# Reshaping a nanobody against a plasmid stabilization protein

The nanobody covers a mostly helical surface, edged by a strand, on a plasmid stabilization system protein from Candidatus Jettenia. Charged side chains lie there beside hydrophobic ones.

Target: MAWTIAFKKDVFKFLDKQDAKVQERIKESLRTLLACLNKGTMPQSEIDIKRLKGKRKGFMRMRIGKIRLLFKIETSLQKVTIYAINGFVAQSRINI

Starting nanobody: EVQLLESGGGLVQPGGSLRLSCAASGRTSSIFDMGWFRQAPGKGREFVATISKTGGNTYYGDSVKGRFTISRDNSKNTAYLQMNSLRAEDTAVYYCAAQGLKGISPYDPNSYDYWGQGTQVTVSS

Here is the predicted structure of the unmutated complex.
Amino acid sequence: MAWTIAFKKDVFKFLDKQDAKVQERIKESLRTLLACLNKGTMPQSEIDIKRLKGKRKGFMRMRIGKIRLLFKIETSLQKVTIYAINGFVAQSRINI
Amino acid sequence: EVQLLESGGGLVQPGGSLRLSCAASGRTSSIFDMGWFRQAPGKGREFVATISKTGGNTYYGDSVKGRFTISRDNSKNTAYLQMNSLRAEDTAVYYCAAQGLKGISPYDPNSYDYWGQGTQVTVSS
Repeated sequence: MAWTIAFKKDVFKFLDKQDAKVQERIKESLRTLLACLNKGTMPQSEIDIKRLKGKRKGFMRMRIGKIRLLFKIETSLQKVTIYAINGFVAQSRINI
Repeated sequence: EVQLLESGGGLVQPGGSLRLSCAASGRTSSIFDMGWFRQAPGKGREFVATISKTGGNTYYGDSVKGRFTISRDNSKNTAYLQMNSLRAEDTAVYYCAAQGLKGISPYDPNSYDYWGQGTQVTVSS
């Protein structure tokens, strides 16, 4: 059982420009998600994760302090794809 | 390009200790996590330990927990593996490995972008 995580290209470009502490916090939270998925569980008590509705139905959101990750889980492919990262700039946010 | 160079391997008696070093050179700003894998003859590559870029998170394989300690000194771009209470089953070639930003799993060798040449550790009477 080997779940994988991928980033949309623009999301990775944004992440690459962040400071190392922010990058590490995001990596560590994704590691927790990956560990839970590899066990066949959802990390609801360990990570702030929410299933979205309406226009963003099918997406999930992970909250890491002020950082929000928008992602999808594709169980058949055992793949998590990160679509957006927002909450770093008071004036603006990156959303899908 | 990133180059990793291991040192500190050798022959040691059961119950003894060794300290491995892994010096990174080249484009070291590309390095996030640094860790160790090992491979004994006729066996697959086994996860040993990994430490995050800031040093705030460490991960250990079940067979080495409580005996091995990973650390790093970012001013020297070097990771260390302190191996205590060594046993015959720890005999292997130890490989330093490093992840870039996209690598997530600490346990999966396929998530590591950079590899050293290996250093032999032999635990024998």

Every structure and binding effect here comes from computation, not experiment. Numbering is sequential along each chain, without an antibody scheme. Each trial makes replacements in the template, the best nanobody so far, and only an improvement is carried forward.

## Trial 1: Y59K, Q99E, G103D, S105M

Y59 hydrogen-bonds to target E28, Q99 to K27 and R31, and the G103 backbone to K27, while S105 grazes L34. What do three charges and a methionine do?

Result: Predicted affinity decreases sharply, and no reliable complex emerges. Disrupting several hydrogen bonds together may outweigh any charge attraction.

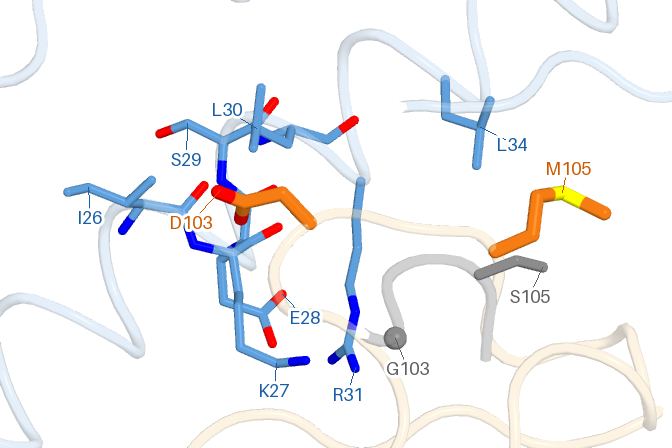
S105M and G103D overlaid on the template's pose near target K27, R31 and L34, with old side chains gray, new ones orange and target residues blue. In every panel, a dashed line is a polar contact in that particular model; the text follows the consensus of the predictions, so the two can differ.

## Trial 2: S52K, G56K, Y59E, I104D

S52 bonds to target E24, G56 brushes it, and Y59 bonds to E28. I104 nestles among target I5, K27, L30, R31 and L34. Can all four become charged?

Result: The variant is a far poorer predicted binder, with no dependable pose. Aspartate in isoleucine's largely hydrophobic site is one plausible cause.

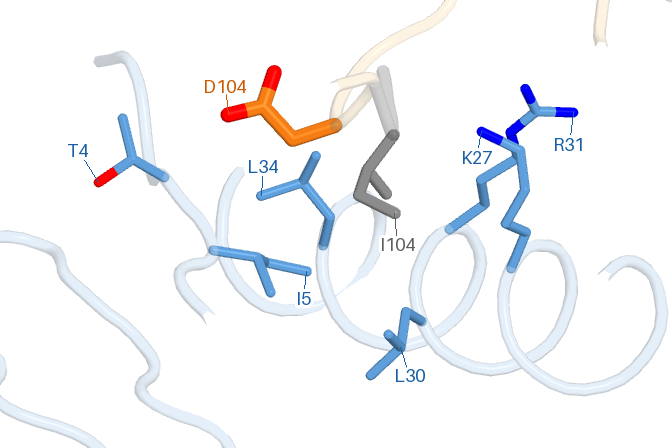
I104D overlaid on the template's pose near target I5, L30 and L34.

## Trial 3: F32N, K102W

F32 rests on target Q23 and K27, and K102 on F12. What follows from removing one ring and adding another?

Result: Predicted affinity decreases. N32 bonds to target K27, and W102 spreads over F7, F12 and L15. However, binder G100 loses its bond to K27 and L101 leaves F12, so tryptophan may displace its neighbours.

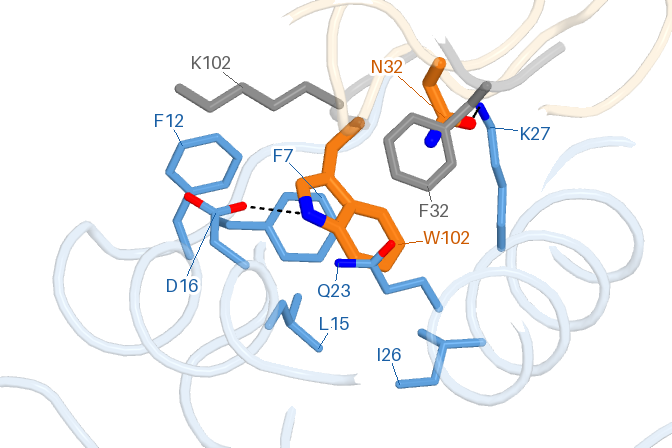
K102W and F32N with target F7, F12, L15 and K27.

## Trial 4: F32S, L101F

F32 lies against target Q23 and K27, and L101 against F12, L15, D16 and Q23. How does this exchange fare?

Result: Predicted affinity is essentially unchanged. S32 bonds to target K27, while F101 reaches F7 and I26 but gives up F12, D16 and a backbone bond to K27. Gains and losses may cancel.

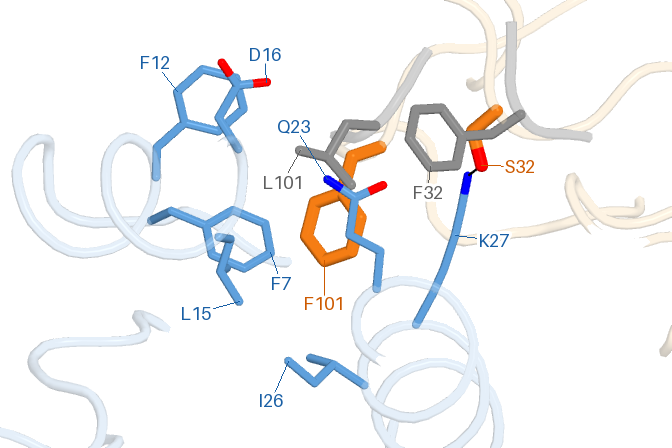
L101F and F32S with target F7, L15, I26 and K27.

## Trial 5: D33E, S105D

D33 forms salt bridges with target K27 and R31 but sits near the like-charged E28. S105 skims L34. What do a longer acid and an added one do?

Result: The variant is predicted to bind more tightly and becomes the template. E33 keeps both bridges, packs against target R31 and escapes E28, while D105 leans on L34. Either replacement could be responsible.

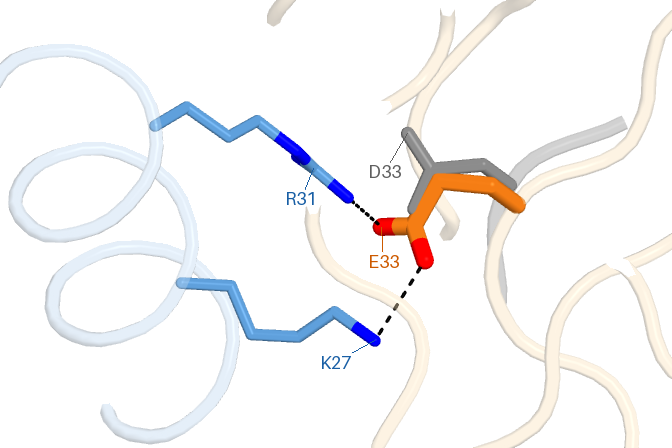
D33E with target K27 and R31.

## Trial 6: F32W, S52T, L101F, K102E

F32 touches target Q23, S52 bonds to E24, and L101 and K102 meet F12. How are three larger residues and a charge reversal received?

Result: Predicted binding is much weaker. T52 keeps its bond, and F101 and E102 reach target F7. Binder E33 now approaches E28, which may be repulsive, but the contacts hardly explain so large a drop.

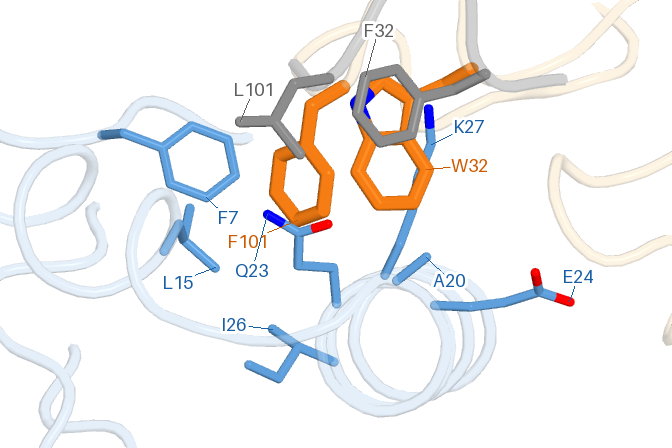
L101F and F32W with target F7, Q23 and E24.

## Trial 7: K53M, N57F, K102R, D108N

K53 grazes target A20 and E24, N57 bonds to E24 and touches E28, and K102 lies on F12. D108 has no lasting contact. Where does this combination lead?

Result: Predicted affinity increases, making this the template. M53 packs on target A20 and bonds to E24 through its backbone, and F57 covers E24 and E28. R102 stays on F12, and N108 remains clear. Covering the helix, including the carbon stems of its glutamates, may help.

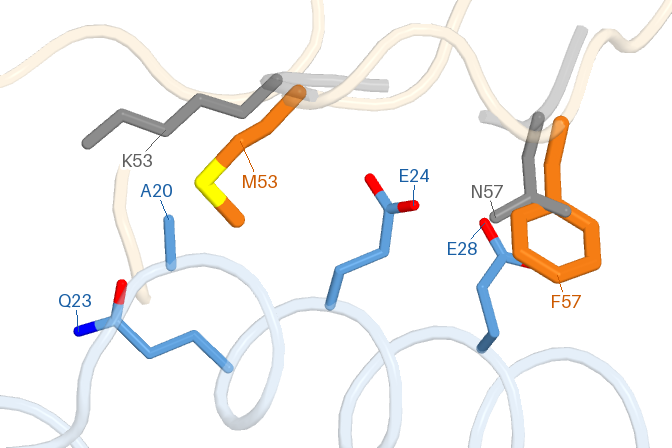
N57F and K53M with target A20, E24 and E28.

## Trial 8: F32W, T54R, G55D, R102N

F32 meets target Q23, T54 bonds to E24 through backbone and side chain, and R102 touches F12. G55 has no steady partner. Can arginine take over beside E24?

Result: Predicted affinity decreases steeply, leaving the pose uncertain. Threonine's short-range bonding may matter more than an opposite charge, though the other replacements could contribute.

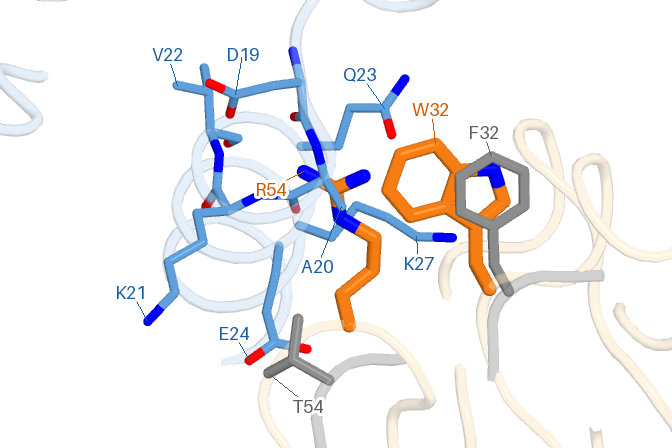
F32W and T54R overlaid on the template's pose near target Q23 and E24.

## Trial 9: G103P, P106L

The G103 backbone bonds to target K27 and R31, and P106 rests on R31. What if the proline moves?

Result: The variant is predicted to bind far more weakly, without a credible pose. Proline restricts the backbone and lacks an amide hydrogen, so moving it probably reshapes CDR3.

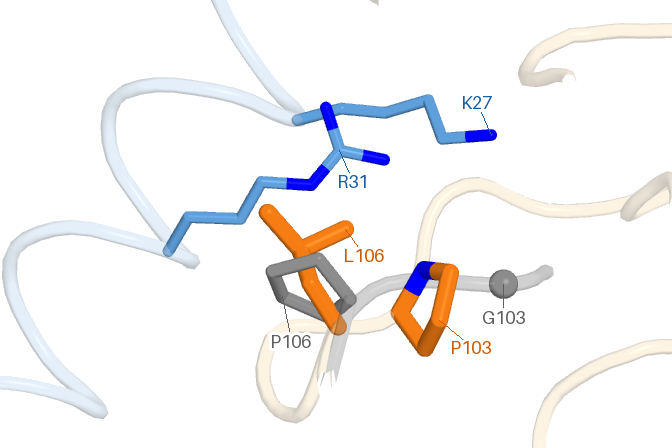
G103P and P106L overlaid on the template's pose near target K27 and R31.

## Trial 10: E33D, S111E

E33 bridges target K27 and R31 and lies near E24. S111 makes no regular contact. Does the acid's length matter?

Result: Predicted affinity holds about level. D33 keeps both bridges but nears target E28, binder Q99 regains a bond to K27, and E111 just reaches T4. Either acid seems to serve at 33.

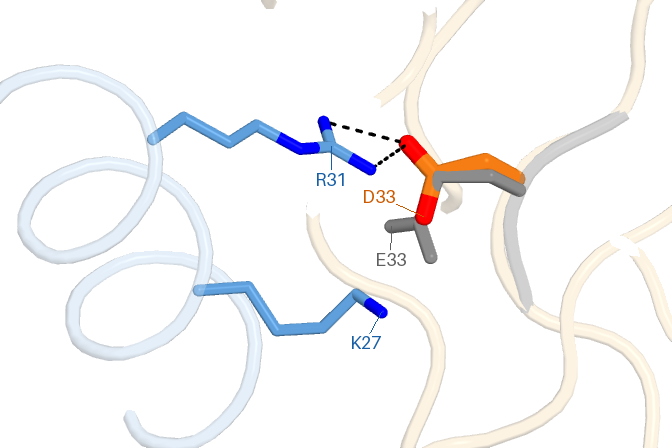
E33D with target K27 and R31.

## Trial 11: S52K, T54Y

Both S52 and T54 hydrogen-bond to target E24. What do larger side chains offer?

Result: This is a much poorer predicted binder. K52 bridges to target E28 but approaches the positive R31, and Y54 merely packs on E24. The hydrogen bonds from both positions vanish, as does binder E33's bridge to K27, probably outweighing the new attraction.

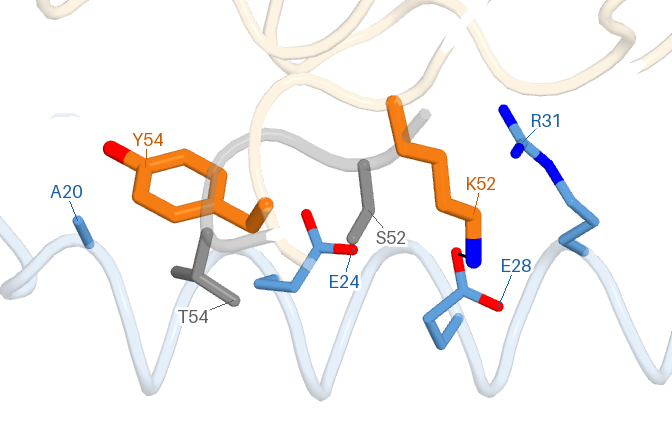
S52K and T54Y with target E24, E28 and R31.

## Trial 12: F32Q, T54N, L101M, R102M

F32 contacts target Q23, T54 bonds to E24, and L101 and R102 share F12. Can amides and methionines stand in?

Result: Predicted affinity decreases greatly, and the complex is poorly defined. Losing the shapes of threonine and leucine may matter, but no single cause is isolated.

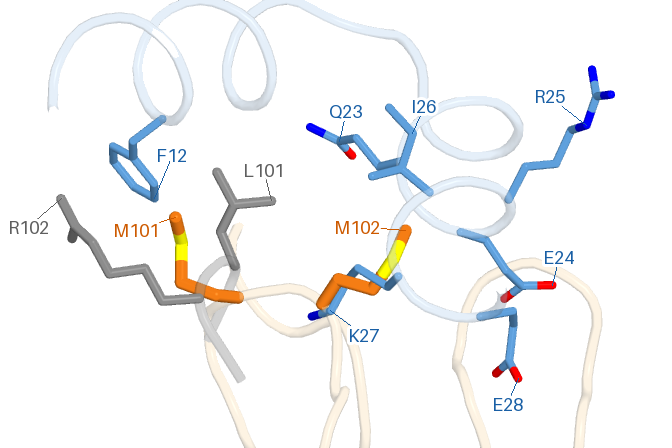
L101M and R102M overlaid on the template's pose near target F12, Q23 and K27.

## Trial 13: F32K, E33R, L101I, D105Q

F32 touches target Q23, E33 bridges K27 and R31, L101 packs around F12 and L15, and D105 brushes L34. How does a more positive binder fare?

Result: It is predicted to bind much more weakly, with no trustworthy pose. R33 would face two positive target residues, making repulsion likely.

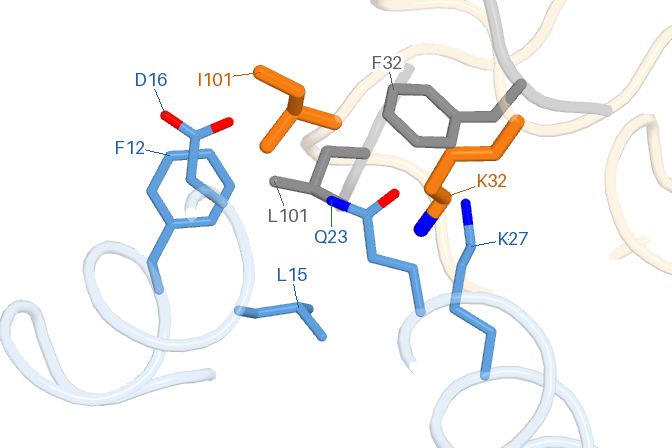
L101I and F32K overlaid on the template's pose near target F12, Q23 and K27.

## Trial 14: G56T, Y59I, G100R, P106Y

G56 skims target E24, Y59 bonds to E28, the G100 backbone bonds to K27, and P106 lies on R31. What does remodelling both loops bring?

Result: Predicted affinity decreases sharply, and placement is uncertain. I59 cannot supply tyrosine's hydroxyl bond, and R100 may repel target K27.

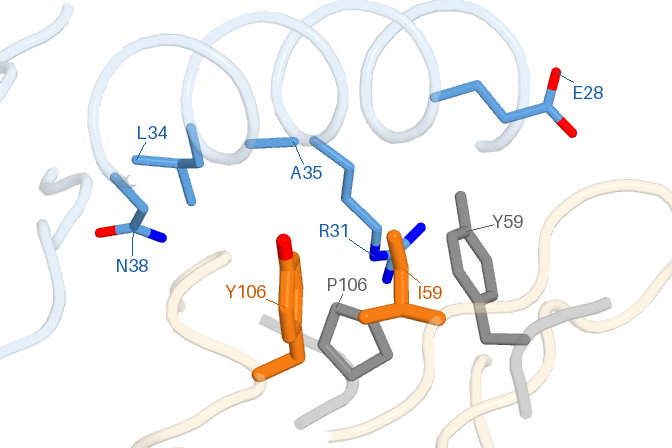
P106Y and Y59I near target E28, R31 and L34.

## Trial 15: S52R, Q99E, L101V, P106Q

S52 bonds to target E24 and Q99 to R31. L101 covers F12 and L15, and P106 touches R31. Can charge pairs replace the hydrogen bonds?

Result: The variant is a far poorer predicted binder, lacking a convincing pose. Arginine may not fit at 52, and valine may fall short of leucine's partners.

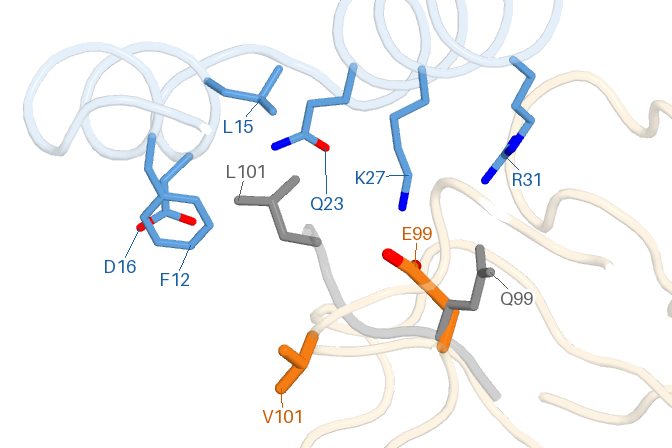
L101V and Q99E overlaid on the template's pose near target F12, L15 and R31.

## Trial 16: T54R, G100W, L101W, D105F

T54 bonds to target E24 and G100 to K27. L101 sits against F12 and L15, and D105 grazes L34. What does extra bulk do?

Result: Predicted binding is far weaker, and no reliable arrangement appears. Adjacent tryptophans may crowd CDR3, while threonine's hydroxyl is lost again.

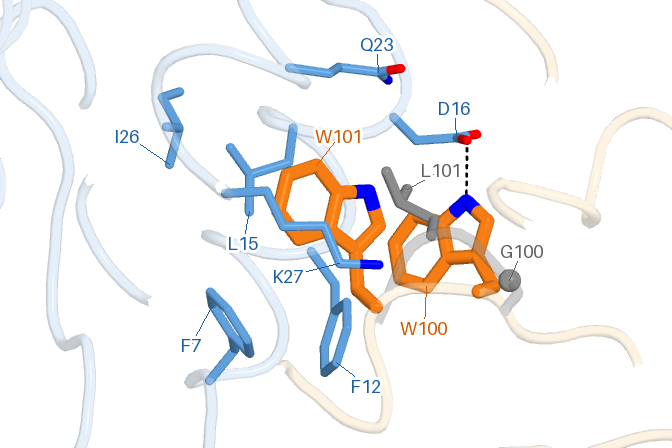
L101W and G100W near target F7, F12 and K27.

## Trial 17: I31S, F32Y, E33D, S111E

I31 and S111 lack steady contacts, F32 meets target Q23, and E33 bridges K27 and R31. What happens when the trial 10 pair joins two CDR1 replacements?

Result: Predicted affinity increases, and this becomes the template. D33 keeps both bridges and packs on target K27, S31 grazes Q23, E111 grazes T4, and Y32 has no steady contact. Since E33D and S111E together were neutral, I31S and F32Y probably make the difference, though their contacts do not show how.

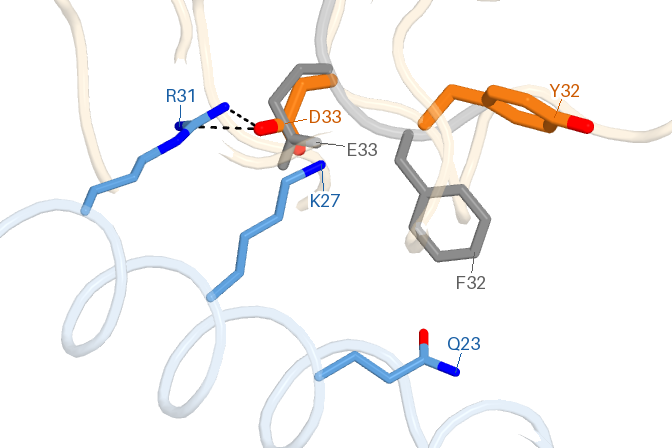
E33D and F32Y with target Q23, K27 and R31.

## Trial 18: F57W, R102L

F57 covers target E24 and E28, and R102 rests on F12. How do a larger ring and a leucine compare?

Result: The variant is predicted to bind more weakly. Both keep the same partners, so contacts leave the decline unexplained. Losing the positive charge at 102 is one possibility.

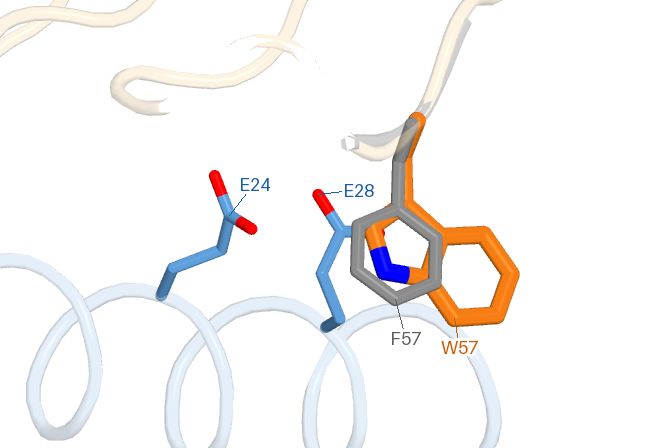
F57W with target E24 and E28.

## Trial 19: S31T, M53S, Q99L, P106V

S31 brushes target Q23, M53 packs along A20, Q23 and E24, Q99 bonds to K27 and R31, and P106 touches R31. What does this set change?

Result: Predicted affinity decreases. T31 and V106 keep their partners, but S53 and L99 only skim theirs. Lost packing and hydrogen bonds are the likely cost.

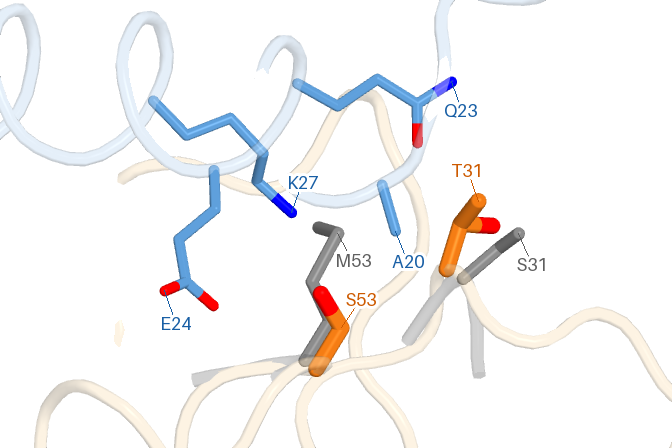
M53S and S31T with target A20, Q23 and E24.

## The final design

The best design comes from trial 17. It is predicted to bind far more tightly than the start, with a confidently modelled interface. It carries I31S, F32Y, K53M, N57F, K102R, S105D, D108N and S111E, and position 33 is back to aspartate.

Final nanobody: EVQLLESGGGLVQPGGSLRLSCAASGRTSSSYDMGWFRQAPGKGREFVATISMTGGFTYYGDSVKGRFTISRDNSKNTAYLQMNSLRAEDTAVYYCAAQGLRGIDPYNPNEYDYWGQGTQVTVSS

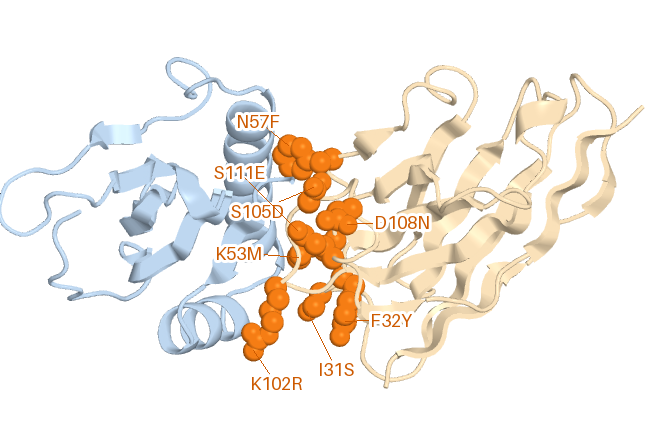
The final complex, with the target pale blue, the binder pale orange and side chains that differ from the start as orange spheres.

## What this target wants

At target K27 and R31, the predictions favor an acid at binder position 33, glutamine at 99, and backbone bonds from G100, G103 and I104, with P106 alongside. At target E24 and E28, they favor the hydroxyls of S52, T54 and Y59, with M53 and F57 covering the helix. Binder I104 suits the hydrophobic patch around target I5 and L30, while L101 and a long basic residue at 102 suit F12.

The predictions argue against positive charge at 33, large residues at 52 and 54, an acid at 104, and disturbing the glycines and proline of CDR3. These preferences are inferred from grouped replacements, and added contacts alone do not ensure tighter predicted binding.